Antibody Fv design against an HxlR-type helix-turn-helix protein

The target is an HxlR-type helix-turn-helix protein, or possibly one domain of it, from an unclassified member of Candidatus Micrarchaeota. Its site spans helices, strands and a lysine-rich loop.

Target sequence: MLGNNKWRLLQEISRLYVPDILEALQNKPMRFTDLKKICKSQKTLTQRLHSLEDCGMVTTEVHKEKKQKVTVLYTLTQKGKSAIEIAQNVTKLS

Starting Fv: VH: QVQLQETGGGLVQPGGSMKISCVTSGFDFKHYGLSWVRQSPGKGLEWVAEIYIRKYGLTTYYAPSVKGRFTVSRDDSQNMVYLQMNNLRAEDTGIYYCAQFDISLQMLPYWGQGTTVTVSS VL: DIVLTQTPLTLPVSPGQRATISCRASQSLLLYGENYLNWYQQKPGQPPKLLVHAATELESGVPARFSGSGSGTDFTLTIHPVEPEDFATYYCQQEYDLPHTFGGGTKLEIK

Binder residues are marked HC (heavy chain) or LC (light chain) and numbered sequentially along each chain, rather than by an antibody scheme. Unmarked residues are the target's. Each step modifies the parent, meaning the best design so far. All structures and binding changes are computed, and none comes from a laboratory measurement.

Step 1. For this binder, HC Y32V with LC E34S/Y96W is predicted to hinder binding severely. In the parent, HC Tyr32 lies against His50, LC Glu34 forms a salt bridge with Arg31, and LC Tyr96 rests on Lys67. The variant cannot be placed reliably on the target. Losing a ring and a charge pair could matter, but no single replacement can be blamed.

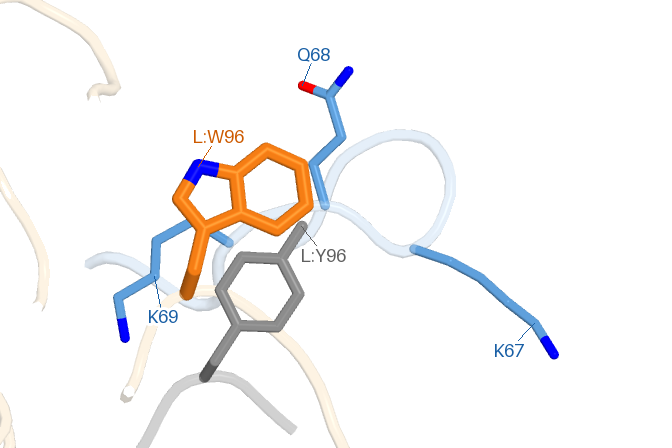
LC Y96W beside Lys67, Gln68 and Lys69, with the old side chain gray, the new one orange and target residues blue. Here and below, any dashes link polar atoms that lie close in one sampled model; some don't hold up in repeat predictions, and the text doesn't count them.

Step 2. In terms of predicted binding, LC Y36I/Y96D is neither a gain nor a loss relative to the parent. LC Ile36 gives up the tyrosine's contact with Lys69, and HC Gln106 loses its hydrogen bond to that lysine. LC Asp96 trades packing on Lys67 for a salt bridge with Lys69, which may offset those losses. The starting design remains the parent.

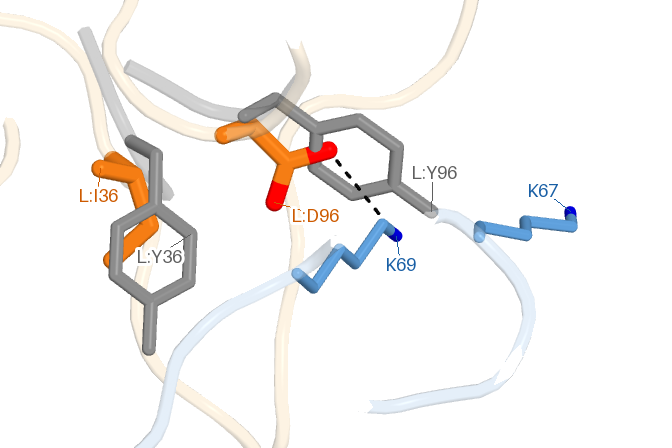
LC Y36I/Y96D with Lys67 and Lys69.

Step 3. With HC H31F, the modelled affinity for the target rises sharply. The histidine in CDR-H1 sits against His50 and Glu53 and hydrogen-bonds to Asp54. Phenylalanine sacrifices that bond but packs against all three, suggesting that this helical patch values a broad nonpolar ring over a polar partner. Elsewhere, HC Lys55 gains a hydrogen bond to Thr59, and LC Glu34 gains one to Thr33. This variant becomes the parent.

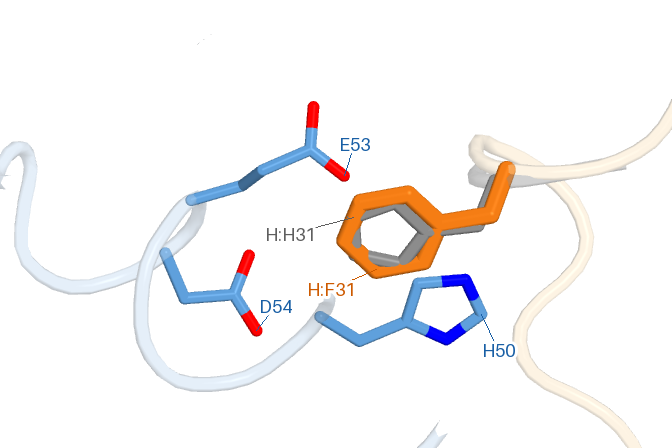
HC H31F with His50, Glu53 and Asp54.

Step 4. Basically, LC L31Y pushes predicted binding neither up nor down. The CDR-L1 tyrosine keeps leucine's packing on Lys69 and adds a hydrogen bond to Glu65 and a backbone hydrogen bond with Arg31. Why these additions bring no benefit is unclear, and the replacement is not kept.

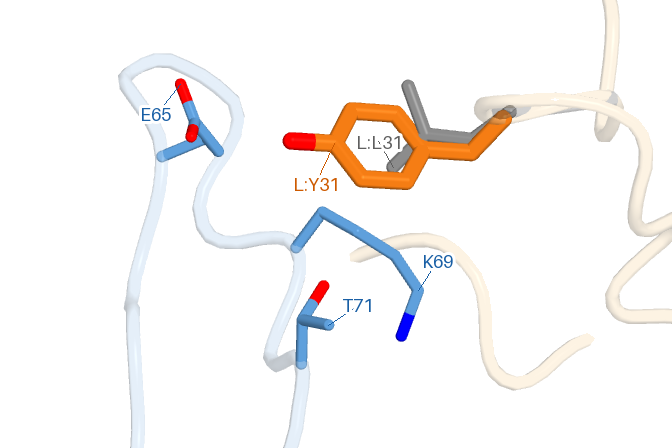
LC L31Y with Glu65, Lys69 and Thr71.

Step 5. For this binder, LC E59R/Y96D is expected to hinder binding. LC Glu59 in CDR-L2 only grazes Gln42, and the arginine finds no stable partner. LC Asp96 merely brushes Lys69, as the tyrosine does in this parent, without the salt bridge of step 2. Adding positive charge near a lysine-rich target may be unfavorable, but the charge reversal is not tested alone. The pair is dropped.

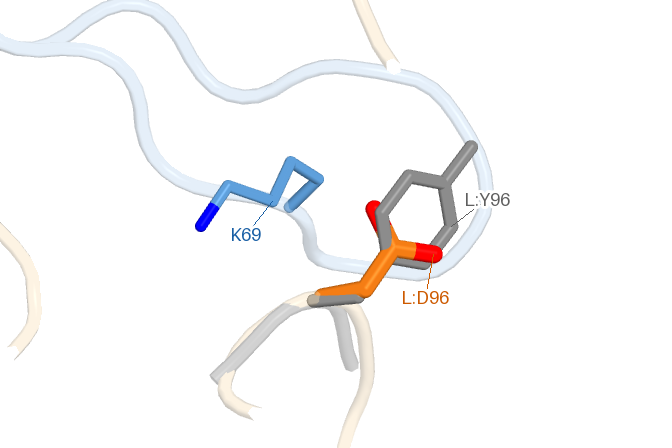
LC Y96D with Lys69.

Step 6. In terms of computed binding, LC D97S is level with the parent. The CDR-L3 aspartate makes only glancing contact with Lys67 and Gln68, while serine settles against Lys67. With no salt bridge to lose, the charge appears dispensable here. The parent stands.

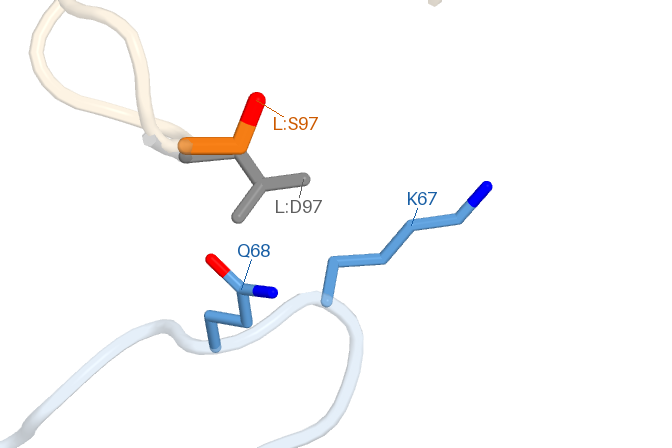
LC D97S with Lys67 and Gln68.

Step 7. With HC Y56I and LC Y36S, the predicted affinity stays about where it was. HC Ile56 in CDR-H2 still packs on Val62 but loses the tyrosine's hydrogen bond and packing with Thr60. LC Ser36 hydrogen-bonds to Lys69 instead of lying against it. Hydrogen bonds to Thr59, Thr33 and Gln42 disappear elsewhere, while packing on Tyr74 and Lys67 increases. Neither tyrosine seems essential, but neither replacement is kept.

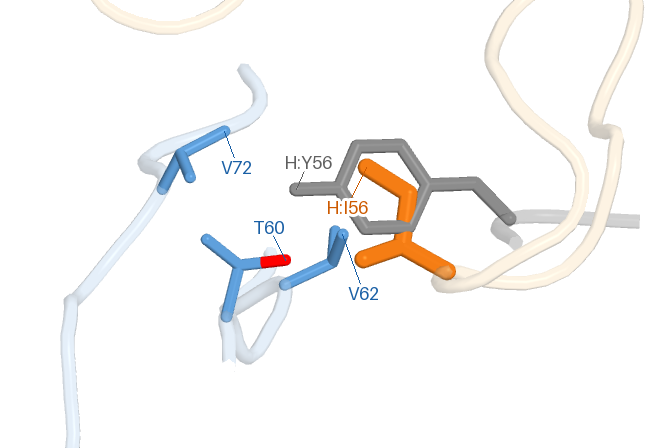
HC Y56I with Thr60, Val62 and Val72.

Step 8. Basically, HC F31I/I103A with LC Y96F pushes predicted binding steeply downward. The model finds no trustworthy arrangement of the complex. In the parent, HC Phe31 covers His50, Glu53 and Asp54, whereas HC Ile103 and LC Tyr96 only skim Val72 and Lys69, respectively. Step 3 makes exchanging the flat ring for a branched isoleucine the leading suspect, though the other replacements may contribute. All three are discarded.

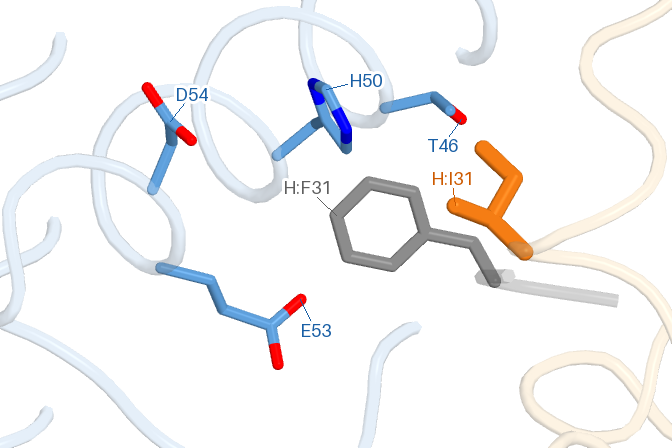
HC F31I with Thr46, His50, Glu53 and Asp54.

Step 9. For this binder, HC K55Y with LC E34Q is modelled as hindering binding badly. HC Lys55 pairs with Glu53 and hydrogen-bonds to Thr59 and Thr60, while LC Glu34 pairs with Arg31 and hydrogen-bonds to Thr33. Neutral side chains cannot make either salt bridge, and no dependable complex emerges. The charges plausibly help position the Fv, although their separate roles are unresolved. The parent keeps both.

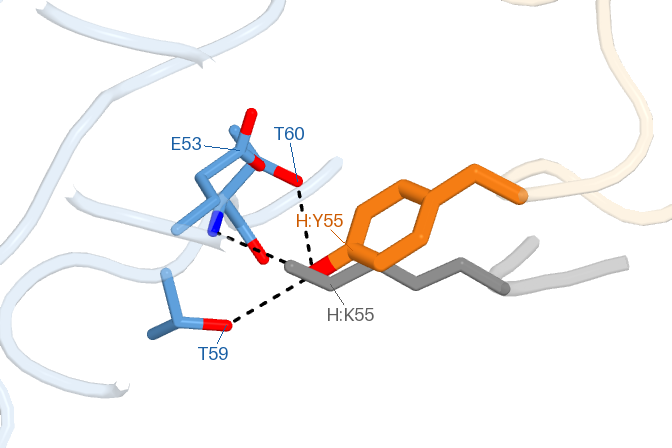
HC K55Y with Glu53, Thr59 and Thr60.

Step 10. In terms of predicted binding, LC Y32D/D97E is an improvement over the parent. LC Asp32 keeps the backbone hydrogen bond with Arg31 but loses the tyrosine's packing on Glu65. LC Glu97, like the aspartate, just brushes Lys67 and Gln68, and framework residue HC Tyr61 gains packing on Lys64. These contacts explain little, though extra negative charge may suit the basic surroundings. Both replacements enter the new parent.

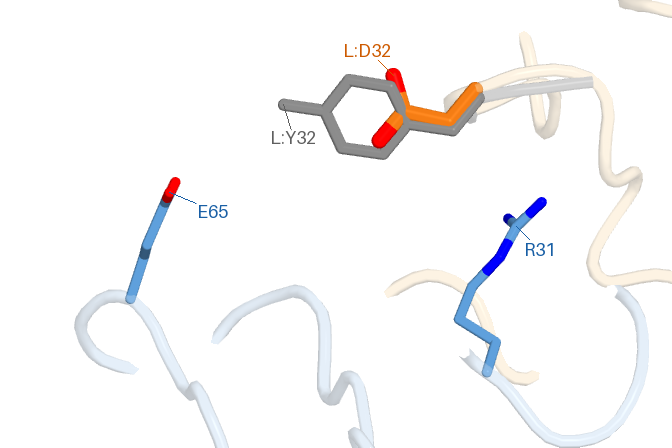
LC Y32D with Arg31 and Glu65.

Step 11. With HC S104Y, the expected affinity falls sharply. The small CDR-H3 serine hydrogen-bonds to Tyr74. Tyrosine loses that bond and instead presses against Phe32, Thr60, Val72 and Tyr74, while HC Tyr61 loses its hold on Lys64. Despite the added packing, the ring probably takes up too much room and shifts the Fv. Serine stays.

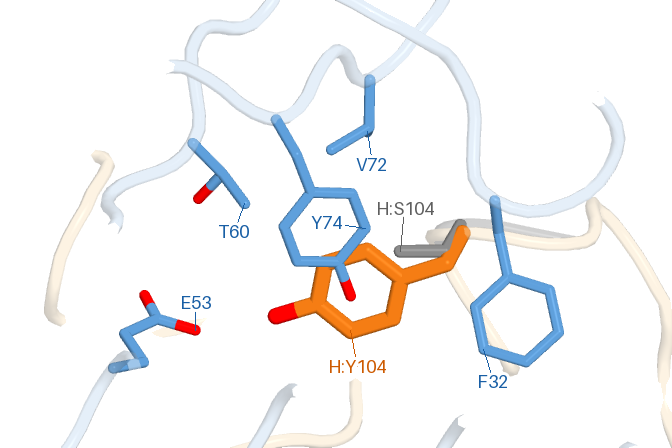
HC S104Y with Phe32, Glu53, Thr60, Val72 and Tyr74.

Step 12. Basically, LC L98Y leaves computed binding where it is. The CDR-L3 leucine grazes Lys64 and Lys67, and the tyrosine grazes Gln68 and Val70. HC Ile103 gains packing on Val72, but exchanging one loose loop contact for another appears to achieve little. The parent is unchanged.

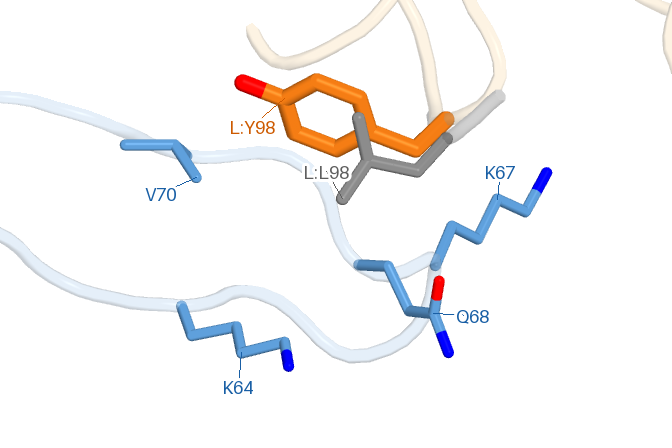
LC L98Y with Lys64, Lys67, Gln68 and Val70.

Step 13. For this binder, HC L105N/Q106I/M107L is predicted to hinder binding greatly. The rewritten CDR-H3 yields no credible placement on the target. In the parent, HC Leu105 packs against Phe32 and Gln42, while HC Gln106 and HC Met107 lightly touch Val70 and Gln42, respectively. A polar asparagine facing Phe32 is a likely liability, but an altered loop shape could also be responsible. None is carried forward.

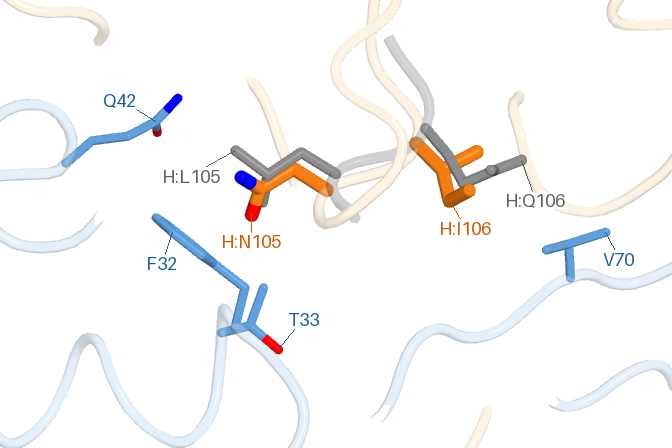
HC L105N/Q106I with Phe32, Thr33, Gln42 and Val70.

Step 14. In terms of modelled binding, LC L31R is neither ahead of nor behind the parent. Arginine preserves the packing on Lys69 and adds a salt bridge with Glu65 and a hydrogen bond to Thr71. Its charge also lies close to that of Lys69, which may cancel the benefit. The parent retains leucine.

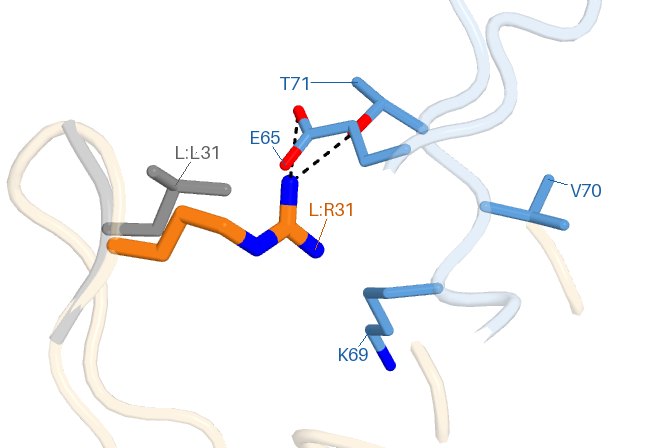
LC L31R with Glu65, Lys69, Val70 and Thr71.

Step 15. With LC L31R/L98Y/H100S, the predicted affinity rises. LC Arg31 now packs on Gln68 and hydrogen-bonds to the backbone of Lys69. LC Tyr98 lies against Lys64 and Lys69 and makes a backbone-to-backbone hydrogen bond with Lys67. LC Ser100 grazes Lys69, where the histidine has no steady contact. Lys69 also gains salt bridges with HC Glu50 and LC Glu95, although HC Tyr61 loses its hydrogen bond to Lys64. The first two replacements are each neutral alone, so the smaller serine may make room for the lysine to reach these acids. Since LC H100S is never tried alone, the gain belongs to the combination, which is kept.

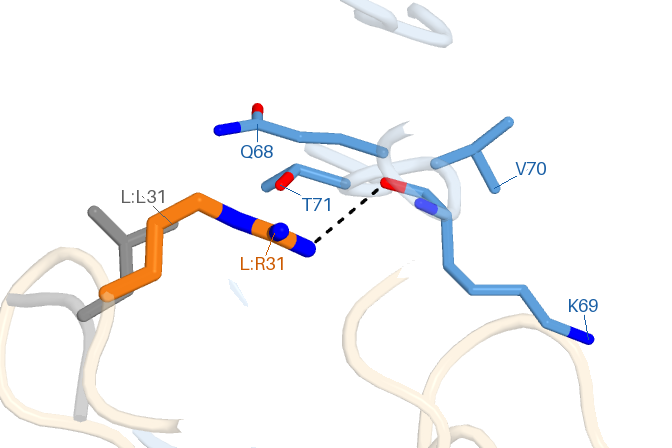
LC L31R with Gln68, Lys69, Val70 and Thr71.

The best design is that of step 15, carrying HC H31F and LC L31R/Y32D/D97E/L98Y/H100S. Its interface is confidently modelled, and it is predicted to bind far better than the starting Fv.

Final Fv: VH: QVQLQETGGGLVQPGGSMKISCVTSGFDFKFYGLSWVRQSPGKGLEWVAEIYIRKYGLTTYYAPSVKGRFTVSRDDSQNMVYLQMNNLRAEDTGIYYCAQFDISLQMLPYWGQGTTVTVSS VL: DIVLTQTPLTLPVSPGQRATISCRASQSLLRDGENYLNWYQQKPGQPPKLLVHAATELESGVPARFSGSGSGTDFTLTIHPVEPEDFATYYCQQEYEYPSTFGGGTKLEIK

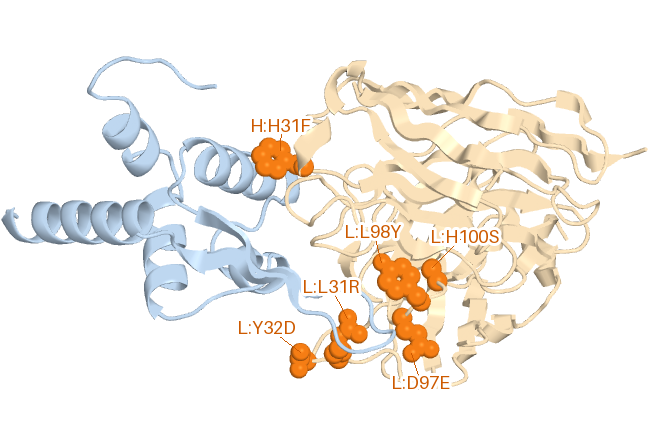
The whole final complex, with the target pale blue, the binder pale orange and side chains that differ from the start as orange spheres.

Against this target, the predictions most clearly favor a nonpolar aromatic ring at HC 31, covering His50, Glu53 and Asp54, and a small hydrogen-bonding side chain at HC 104, facing Tyr74. They also favor engaging the lysine-rich loop through backbone hydrogen bonds and packing, with HC Glu50 and LC Glu95 pairing with Lys69. On weaker evidence from combined replacements, they support keeping HC Tyr32 on His50, the positive HC Lys55 by Glu53, the hydrophobic HC Leu105 on Phe32, and the acidic LC Glu34 near Arg31 and Thr33. LC 31, LC 36, LC 97 and HC 56 appear more tolerant. The predictions argue against bulk at HC 104, removing both the HC 55 and LC 34 charges, rewriting HC 105 to 107 at once, and assuming that more contacts mean tighter binding.